The target is a metalloregulator ArsR/SmtB family transcription factor from Actinomycetota.

Target sequence: MDVFAVLAEPARRRILDRLRRSESSVGELVRELSMGQPAVSKHLKVLREAGLVSSRTAAQQRIYRVEPRPLAALDEWLAPYRRLWDDRLDALEAHLDRQE

Starting minibinder: MSEAERRFLRDLAEIARRRAREELRRTPLSPRDRRVVEEALDALESADDFDEFLDTIEYAYAQLSKKGRKAFREILDYAFAAWPFGQ

Structure prediction before any mutation:
């Protein structure tokens, strides 16, 4: 399953957004995102199988974190859209500031 | 562009529009500038591609006061700060 299909699910985007800020246990995600534990665990499995998150065991808890490389690749895919948008708005603002 | 990619971009645009409305509620604007921004955000709902998205934004910029354009840019920056992730 490709990254776009995996991220088409809003719940998985919410989990990634939270993990992007700091690593987290399942319990923390359940509380902070107000999602049921079975749903959180199922989404984390899909995310891990897609390579978007990884986990480690610490103090008898499984701690999840985002994988930086796949997120960097997604960011690269989005960059042309951001650049076109920024360039167009900058040019328009400069034109309007010159008001004839 | 694949169907999954197109759907992903549409979802991101929808998230950005909702975030823009949230920030607009907190942004001081003249009644005229507020109306222009509100109409632009409404028009974005029917934009079918990125060119239409940009056309809508550019049309709004041309109608805004200088203060309104600055505020609108800040609203848009906030709206897109969360993608590719949404809330």
């Amino acid at each position: 399953m490709d990254v776009f299909a995996v991220l088409a699910e809003p719940a998985r985007r919410r989990i990634l957004d939270r993990l992007r800020r700091s690593e987290s246990s399942v319990g923390e995600l359940v509380r902070e995102l107000s999602m049921g534990q079975p749903a959180v665990s199922k989404h984390l499995k899909v995310l891990r199988e897609a390579g978007l998150v990884s986990s480690r065991t610490a103090a008898q808890q499984r701690i999840y974190r985002v994988e930086p490389r796949p997120l960097a690749a997604l960011d690269e895919w989005l960059a042309p859209y951001r650049r076109l948008w920024d360039d167009r708005l900058d040019a328009l603002e400069a034109h309007l500031d010159r008001q004839e | 562009m694949s169907e999954a990619e197109r759907r992903f971009l549409r979802d991101l645009a929808e998230i950005a529009r909702r975030r823009a409305r949230e920030e607009l509620r907190r942004t001081p604007l003249s009644p005229r500038d507020r109306r222009v921004v509100e109409e632009a955000l409404d028009a974005l709902e029917s934009a079918d591609d990125f060119d239409e998205f940009l056309d809508t934004i550019e049309y709004a910029y041309a109608q805004l006061s200088k203060k309104g354009r600055k505020a609108f840019r800040e609203i848009l920056d906030y709206a897109f700060a969360a993608w590719p992730f949404g809330q």

All structures and outcomes here are computed predictions, and none is confirmed by experiment.

## Mutant 1

Q: What does E5M+F8M+F85Y do to the starting binder?

A: It is expected to hurt, and no reliable bound structure emerges. Originally, E5 hydrogen-bonds to target W77, F8 sits among target F4, L7, L74 and W77, and F85 reaches target L16 and L71. Any swap could be responsible. The start remains the working design.

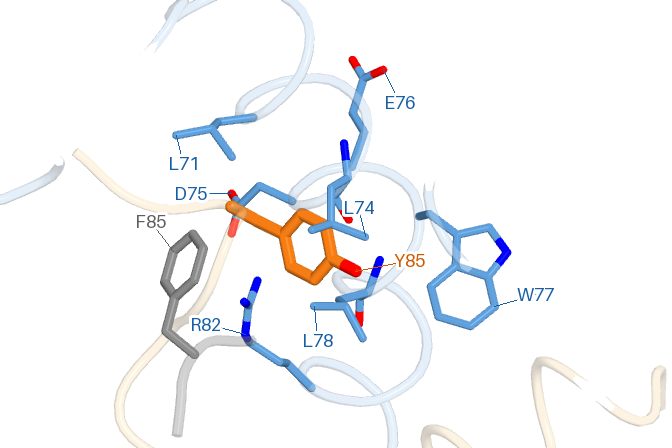
F85Y, overlaid on the earlier pose near target L71, L74 and L78, with the old side chain gray, the new orange and target residues blue. The close-ups each come from a single predicted structure, whose polar contacts are dashed; only those that persist from model to model count as bonds in the text.

## Mutant 2

Q: How does A4M+E58M+W83Y fare?

A: It is predicted to bind worse and is dropped. M58 cannot keep E58's salt bridge to target R88, and Y83 offers target L78 a smaller ring, but uncertain placement leaves the cause open.

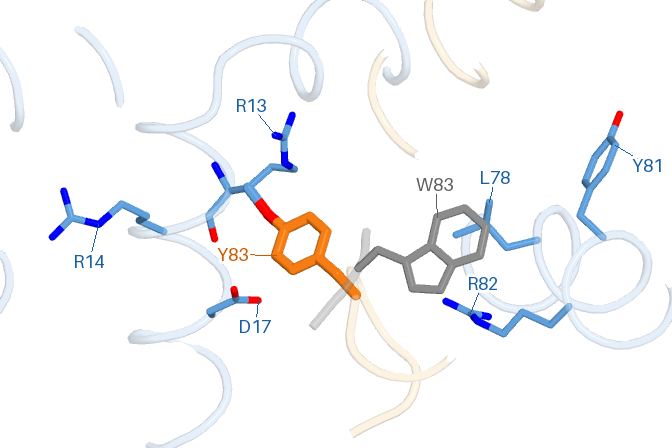
W83Y near target L78, Y81 and R82.

## Mutant 3

Q: What about F50I+E58D+Y61L+F80M?

A: This set comes out behind in the prediction, without a dependable pose. It removes three aromatic rings that lay along target Y81, W85 and L89, perhaps leaving that helix less well covered.

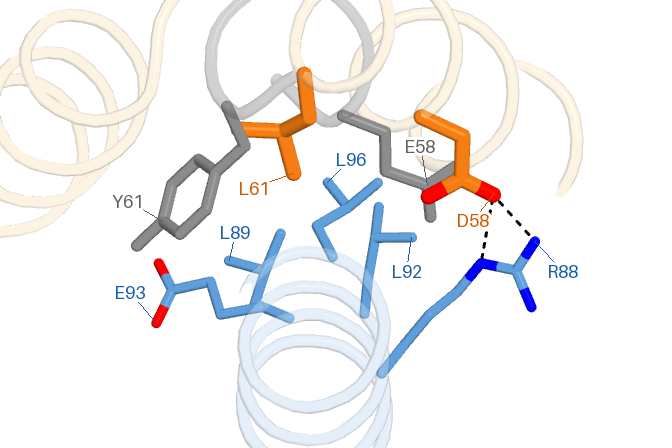
Y61L and E58D near target R88, L89 and L92.

## Mutant 4

Q: What does E5M do alone?

A: It is predicted to weaken binding, and the binder's placement becomes uncertain. E5, in the first helix, rests against target F4 and W77. Methionine cannot match its hydrogen bond to W77, a likely reason to keep glutamate.

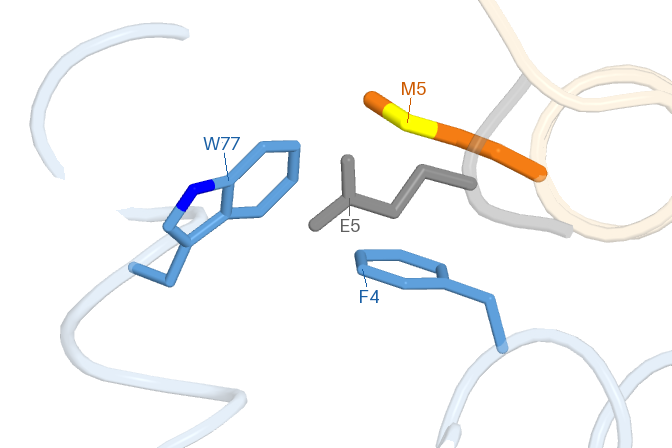
E5M beside target F4 and W77.

## Mutant 5

Q: How does F8M+L9A+Y61M compare?

A: It is predicted to be damaging and is discarded. No trustworthy pose shows why, though losing F8's ring and shortening L9, which touched target W77 and Y81, may thin the first helix's hydrophobic face.

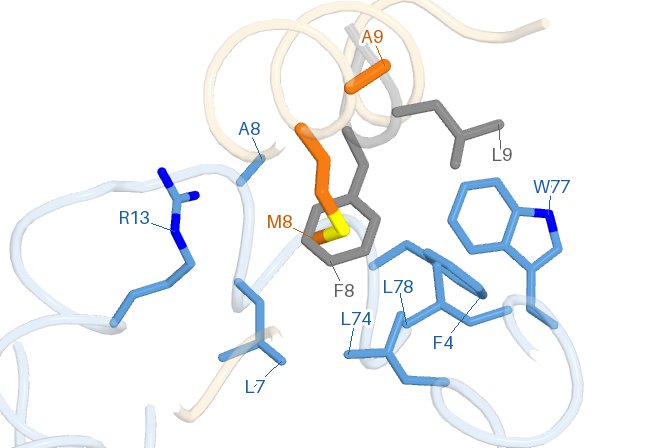
F8M and L9A near target F4, L7 and W77.

## Mutant 6

Q: What follows from D55E?

A: It is predicted to be tolerated, without a gain worth keeping. Neither acid at this third-helix position steadily touches the target. Elsewhere, E5's hydrogen bond to target W77 and W83's contact with target L78 disappear at no evident cost.

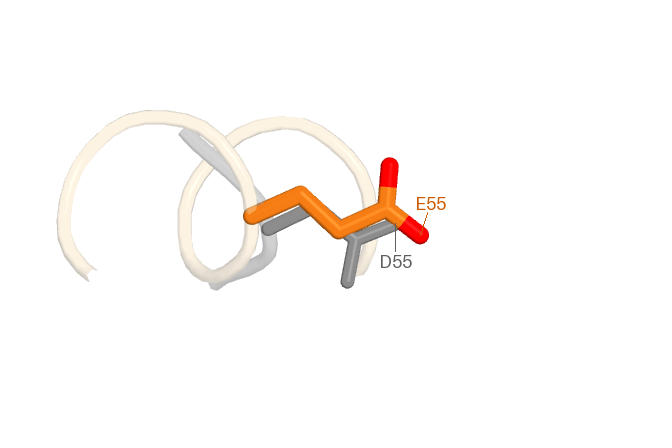
D55E, with no target residue close enough to draw.

## Mutant 7

Q: And D11E+F50P+F80L+F85I?

A: It comes out level in the prediction and is not adopted. E11 retains the salt bridge to target R13, and L80 still meets target W85. P50 keeps only target Y81, while I85 shifts to target L7 and L74, possibly offsetting lost packing. E5's hydrogen bond disappears again, so that bond alone may not explain glutamate's value.

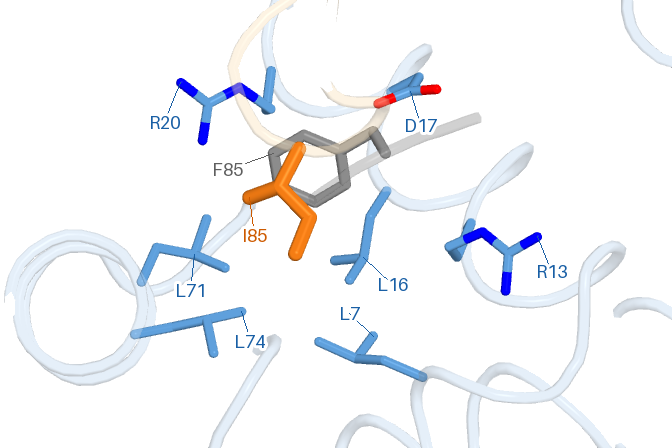
F85I among target L7, L16, L71 and L74.

## Mutant 8

Q: What is the effect of W83D?

A: Predicted binding is about the same, so W83 stays. This loop position trades packing against target L78 and R82 for a salt bridge to target R20, apparently an even exchange.

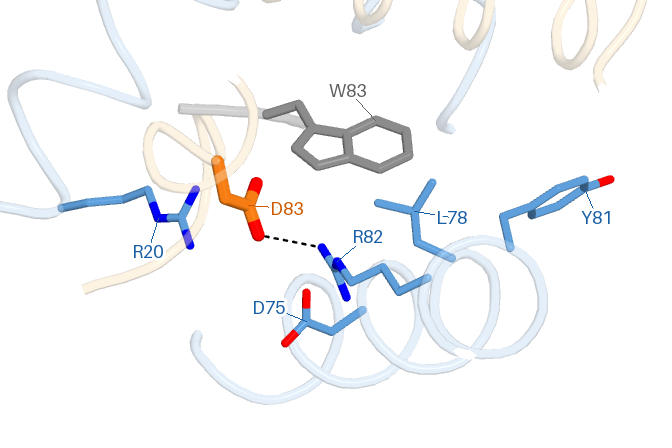
W83D near target R20, L78 and R82.

## Mutant 9

Q: Does Q87H change anything?

A: It is expected to make little difference and is left out. The binder's last residue goes from having no steady partner to grazing target R20, probably too lightly to matter.

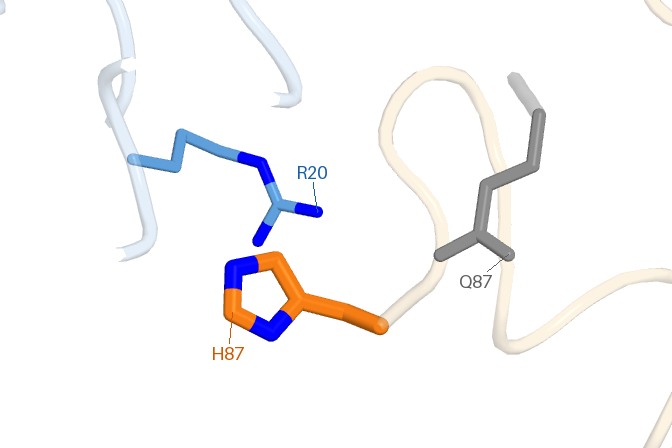
Q87H near target R20, with the old binder overlaid on the new pose.

## Mutant 10

Q: Where does M1S+R7W+E58N+R73E land?

A: The prediction puts it behind the working design, with no credible bound arrangement. R73, in the fourth helix, formed salt bridges with target D86, D90 and E93, which would probably repel glutamate. N58 also forfeits the charge pairing with target R88, so the blame cannot be isolated.

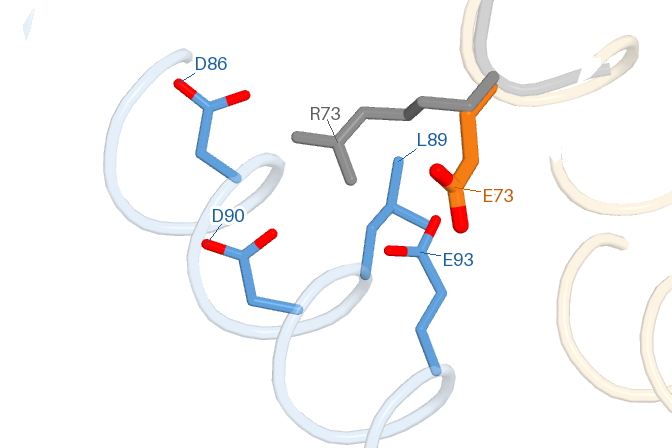
R73E, overlaid on the earlier pose near target D86, D90 and E93.

## Mutant 11

Q: How does R7K+Y61M+F80M fare?

A: It is expected to help and becomes the working design. K7 settles against target A8, which R7 only grazed. M61 keeps target L92 but gives up tyrosine's contacts with target L89 and E93, and M80 still covers target W85. Flexible methionines may fit better, though no swap is isolated. Their earlier appearances in mutants 3 and 5 show how a losing set can contain usable swaps.

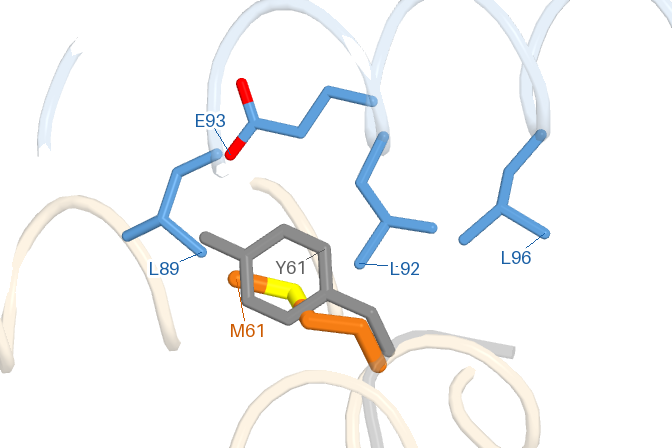
Y61M near target L89, L92 and E93.

## Mutant 12

Q: What does D11I do?

A: It is predicted to strengthen binding greatly and is carried forward. This first-helix position exchanges a salt bridge with target R13 for nonpolar contact with target A8. Binder G86 and W83 gain backbone hydrogen bonds to target R13 and R82, respectively, although some first-helix packing is lost. Removing the aspartate plausibly frees target R13 to hold the binder's tail.

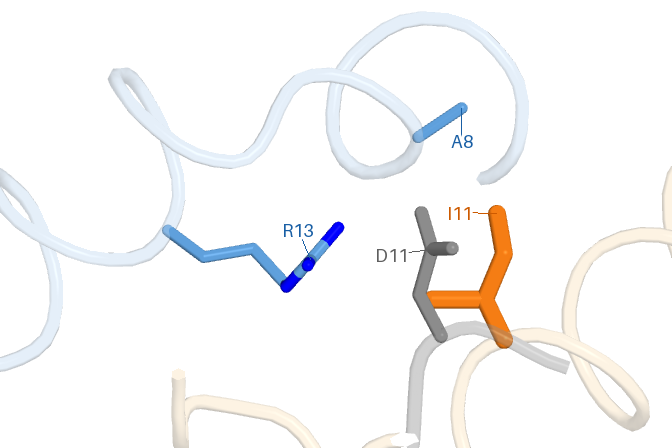
D11I beside target A8 and R13.

## Mutant 13

Q: What about A4E+E14Q+D51E+E58L?

A: The set is predicted to be advantageous, and all four swaps join the working design. L58 replaces the salt bridge to target R88 with packing against target R88, L89 and L92, a plausible source of the gain on this leucine-rich surface. Q14 has no steady partner, E51 just brushes target R88, and E4 touches target D2 despite their like charges.

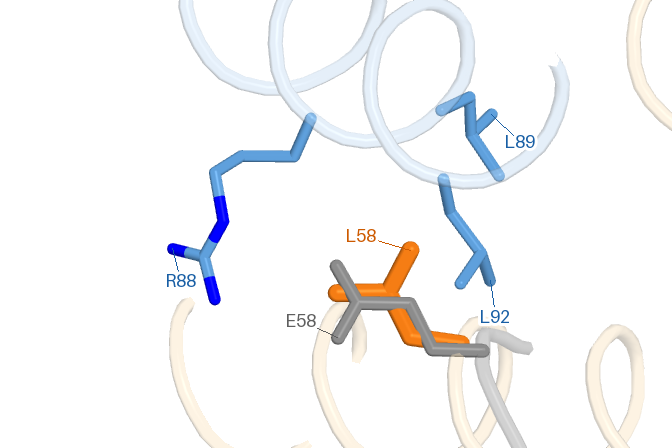
E58L beside target R88, L89 and L92.

## Mutant 14

Q: How does I57T+L58E+M80F compare?

A: It is predicted to bind far worse and is dropped. E58 regains its salt bridge to target R88 but loses target L89, while T57 and F80 still touch target W85. Both backbone hydrogen bonds from the binder's tail vanish. Added polarity against a hydrophobic surface may contribute.

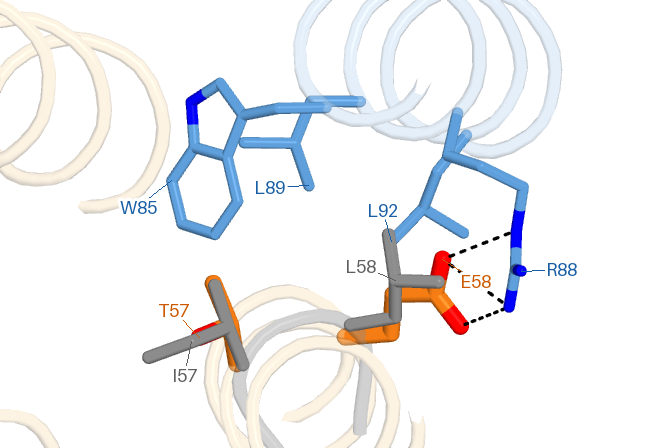
L58E and I57T near target W85, R88 and L89.

## Mutant 15

Q: What follows from E5I?

A: It is expected to hurt badly, leaving no reliable pose, so E5 stays. Like methionine, isoleucine lacks a carboxylate to accept a hydrogen bond from target W77. Together they suggest that hydrophobic contact alone is insufficient here.

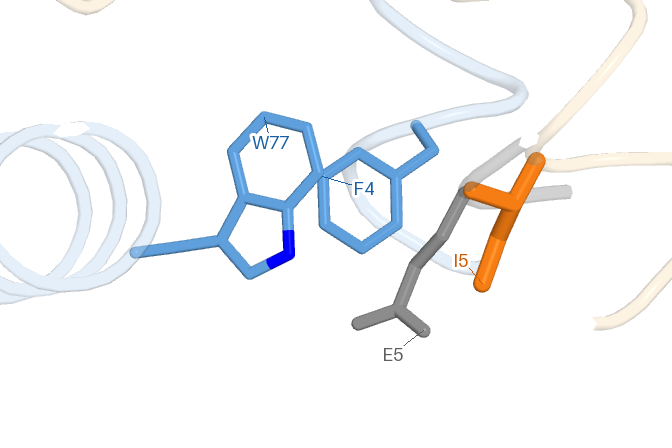
E5I, overlaid on the earlier pose beside target F4 and W77.

## Mutant 16

Q: And E4Q+F8M+L58E+M80F?

A: It comes out far behind in the prediction, its placement unresolved. Any relief of repulsion from target D2 seems outweighed, perhaps by losing F8's ring against target F4 and W77, or by the reversions shared with mutant 14.

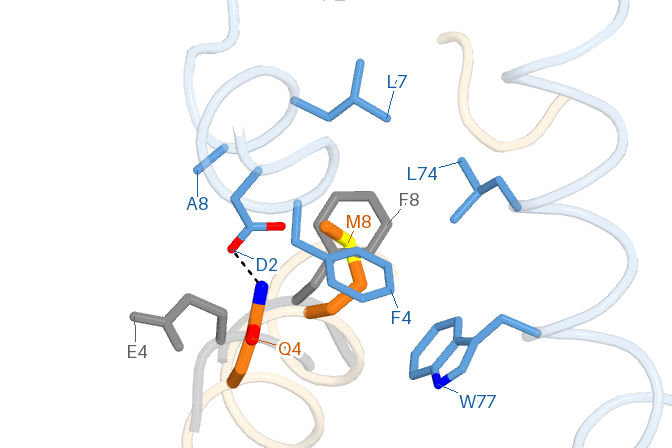
F8M and E4Q near target D2, F4 and W77.

## Mutant 17

Q: What is the effect of F8L+R10K+S46N?

A: It is predicted to weaken binding sharply and is discarded. No dependable pose results, but binder R10 and S46 had no steady target contacts. Suspicion therefore falls on F8L, which removes an aromatic partner for target F4, L7 and W77.

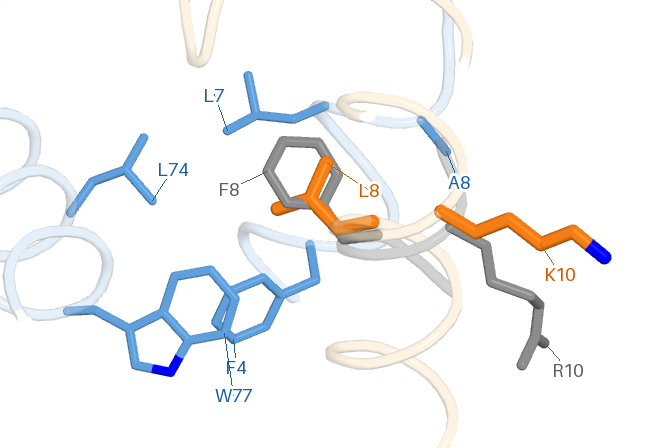
F8L and R10K with target F4, L7 and W77.

## Mutant 18

Q: Where does K7Y+I57T+M80L land?

A: It is predicted to be very damaging, so the working design stands. Y7 only skims target A8, and T57 and L80 still meet target W85. Farther away, binder F85 and G86 lose hold of target R13, a change the local contacts do not explain.

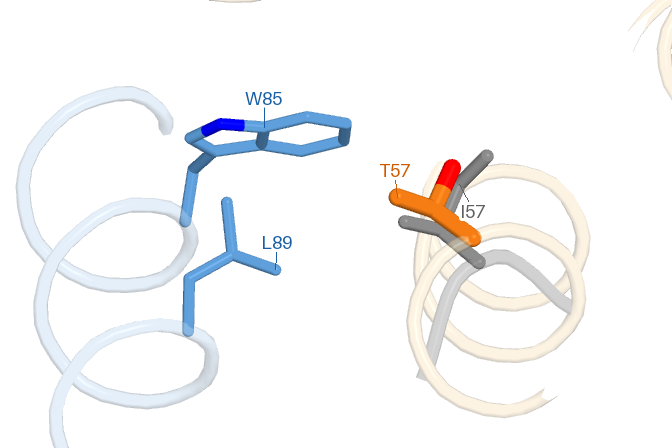
I57T near target W85 and L89.

## What the predictions favor

The best design is mutant 13, predicted to bind far better than the start. It carries A4E+R7K+D11I+E14Q+D51E+E58L+Y61M+F80M.

Final sequence: MSEEERKFLRILAQIARRRAREELRRTPLSPRDRRVVEEALDALESADDFEEFLDTILYAMAQLSKKGRKAFREILDYAMAAWPFGQ

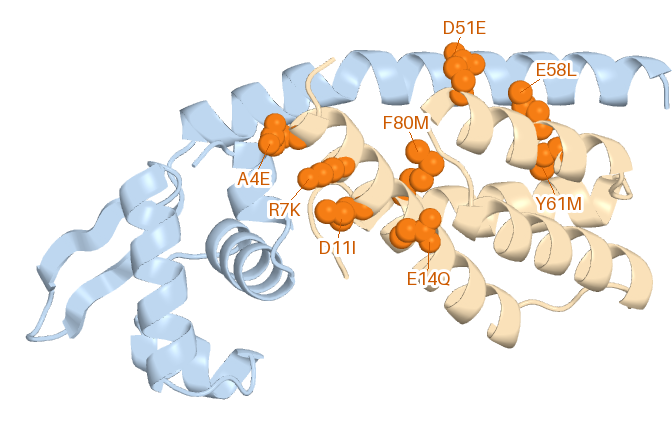
The final complex, with the target pale blue, the binder pale orange and side chains that differ from the start as orange spheres.

On the binder's first helix, the predictions favor glutamate at 5 and phenylalanine at 8 against target F4 and W77. Isoleucine at 11, facing target A8, is the only gain traced to a single swap, and it comes with backbone hydrogen bonds from the tail to target R13 and R82.

Along target W85, L89 and L92, they favor a hydrophobic binder face that includes F50, L54, I57, L58, M61 and M80. Beside it, binder R69 and R73 supply positive charge for the target's acidic stretch from D86 to E100.

The predictions argue against hydrophobic replacements for binder E5. Less directly, since these swaps come only in combinations, they discourage removing F8's ring, making 57 or 58 polar, or reversing R73's charge. A salt bridge is not automatically worth keeping: at binder positions 11 and 58, the favored design uses nonpolar packing instead.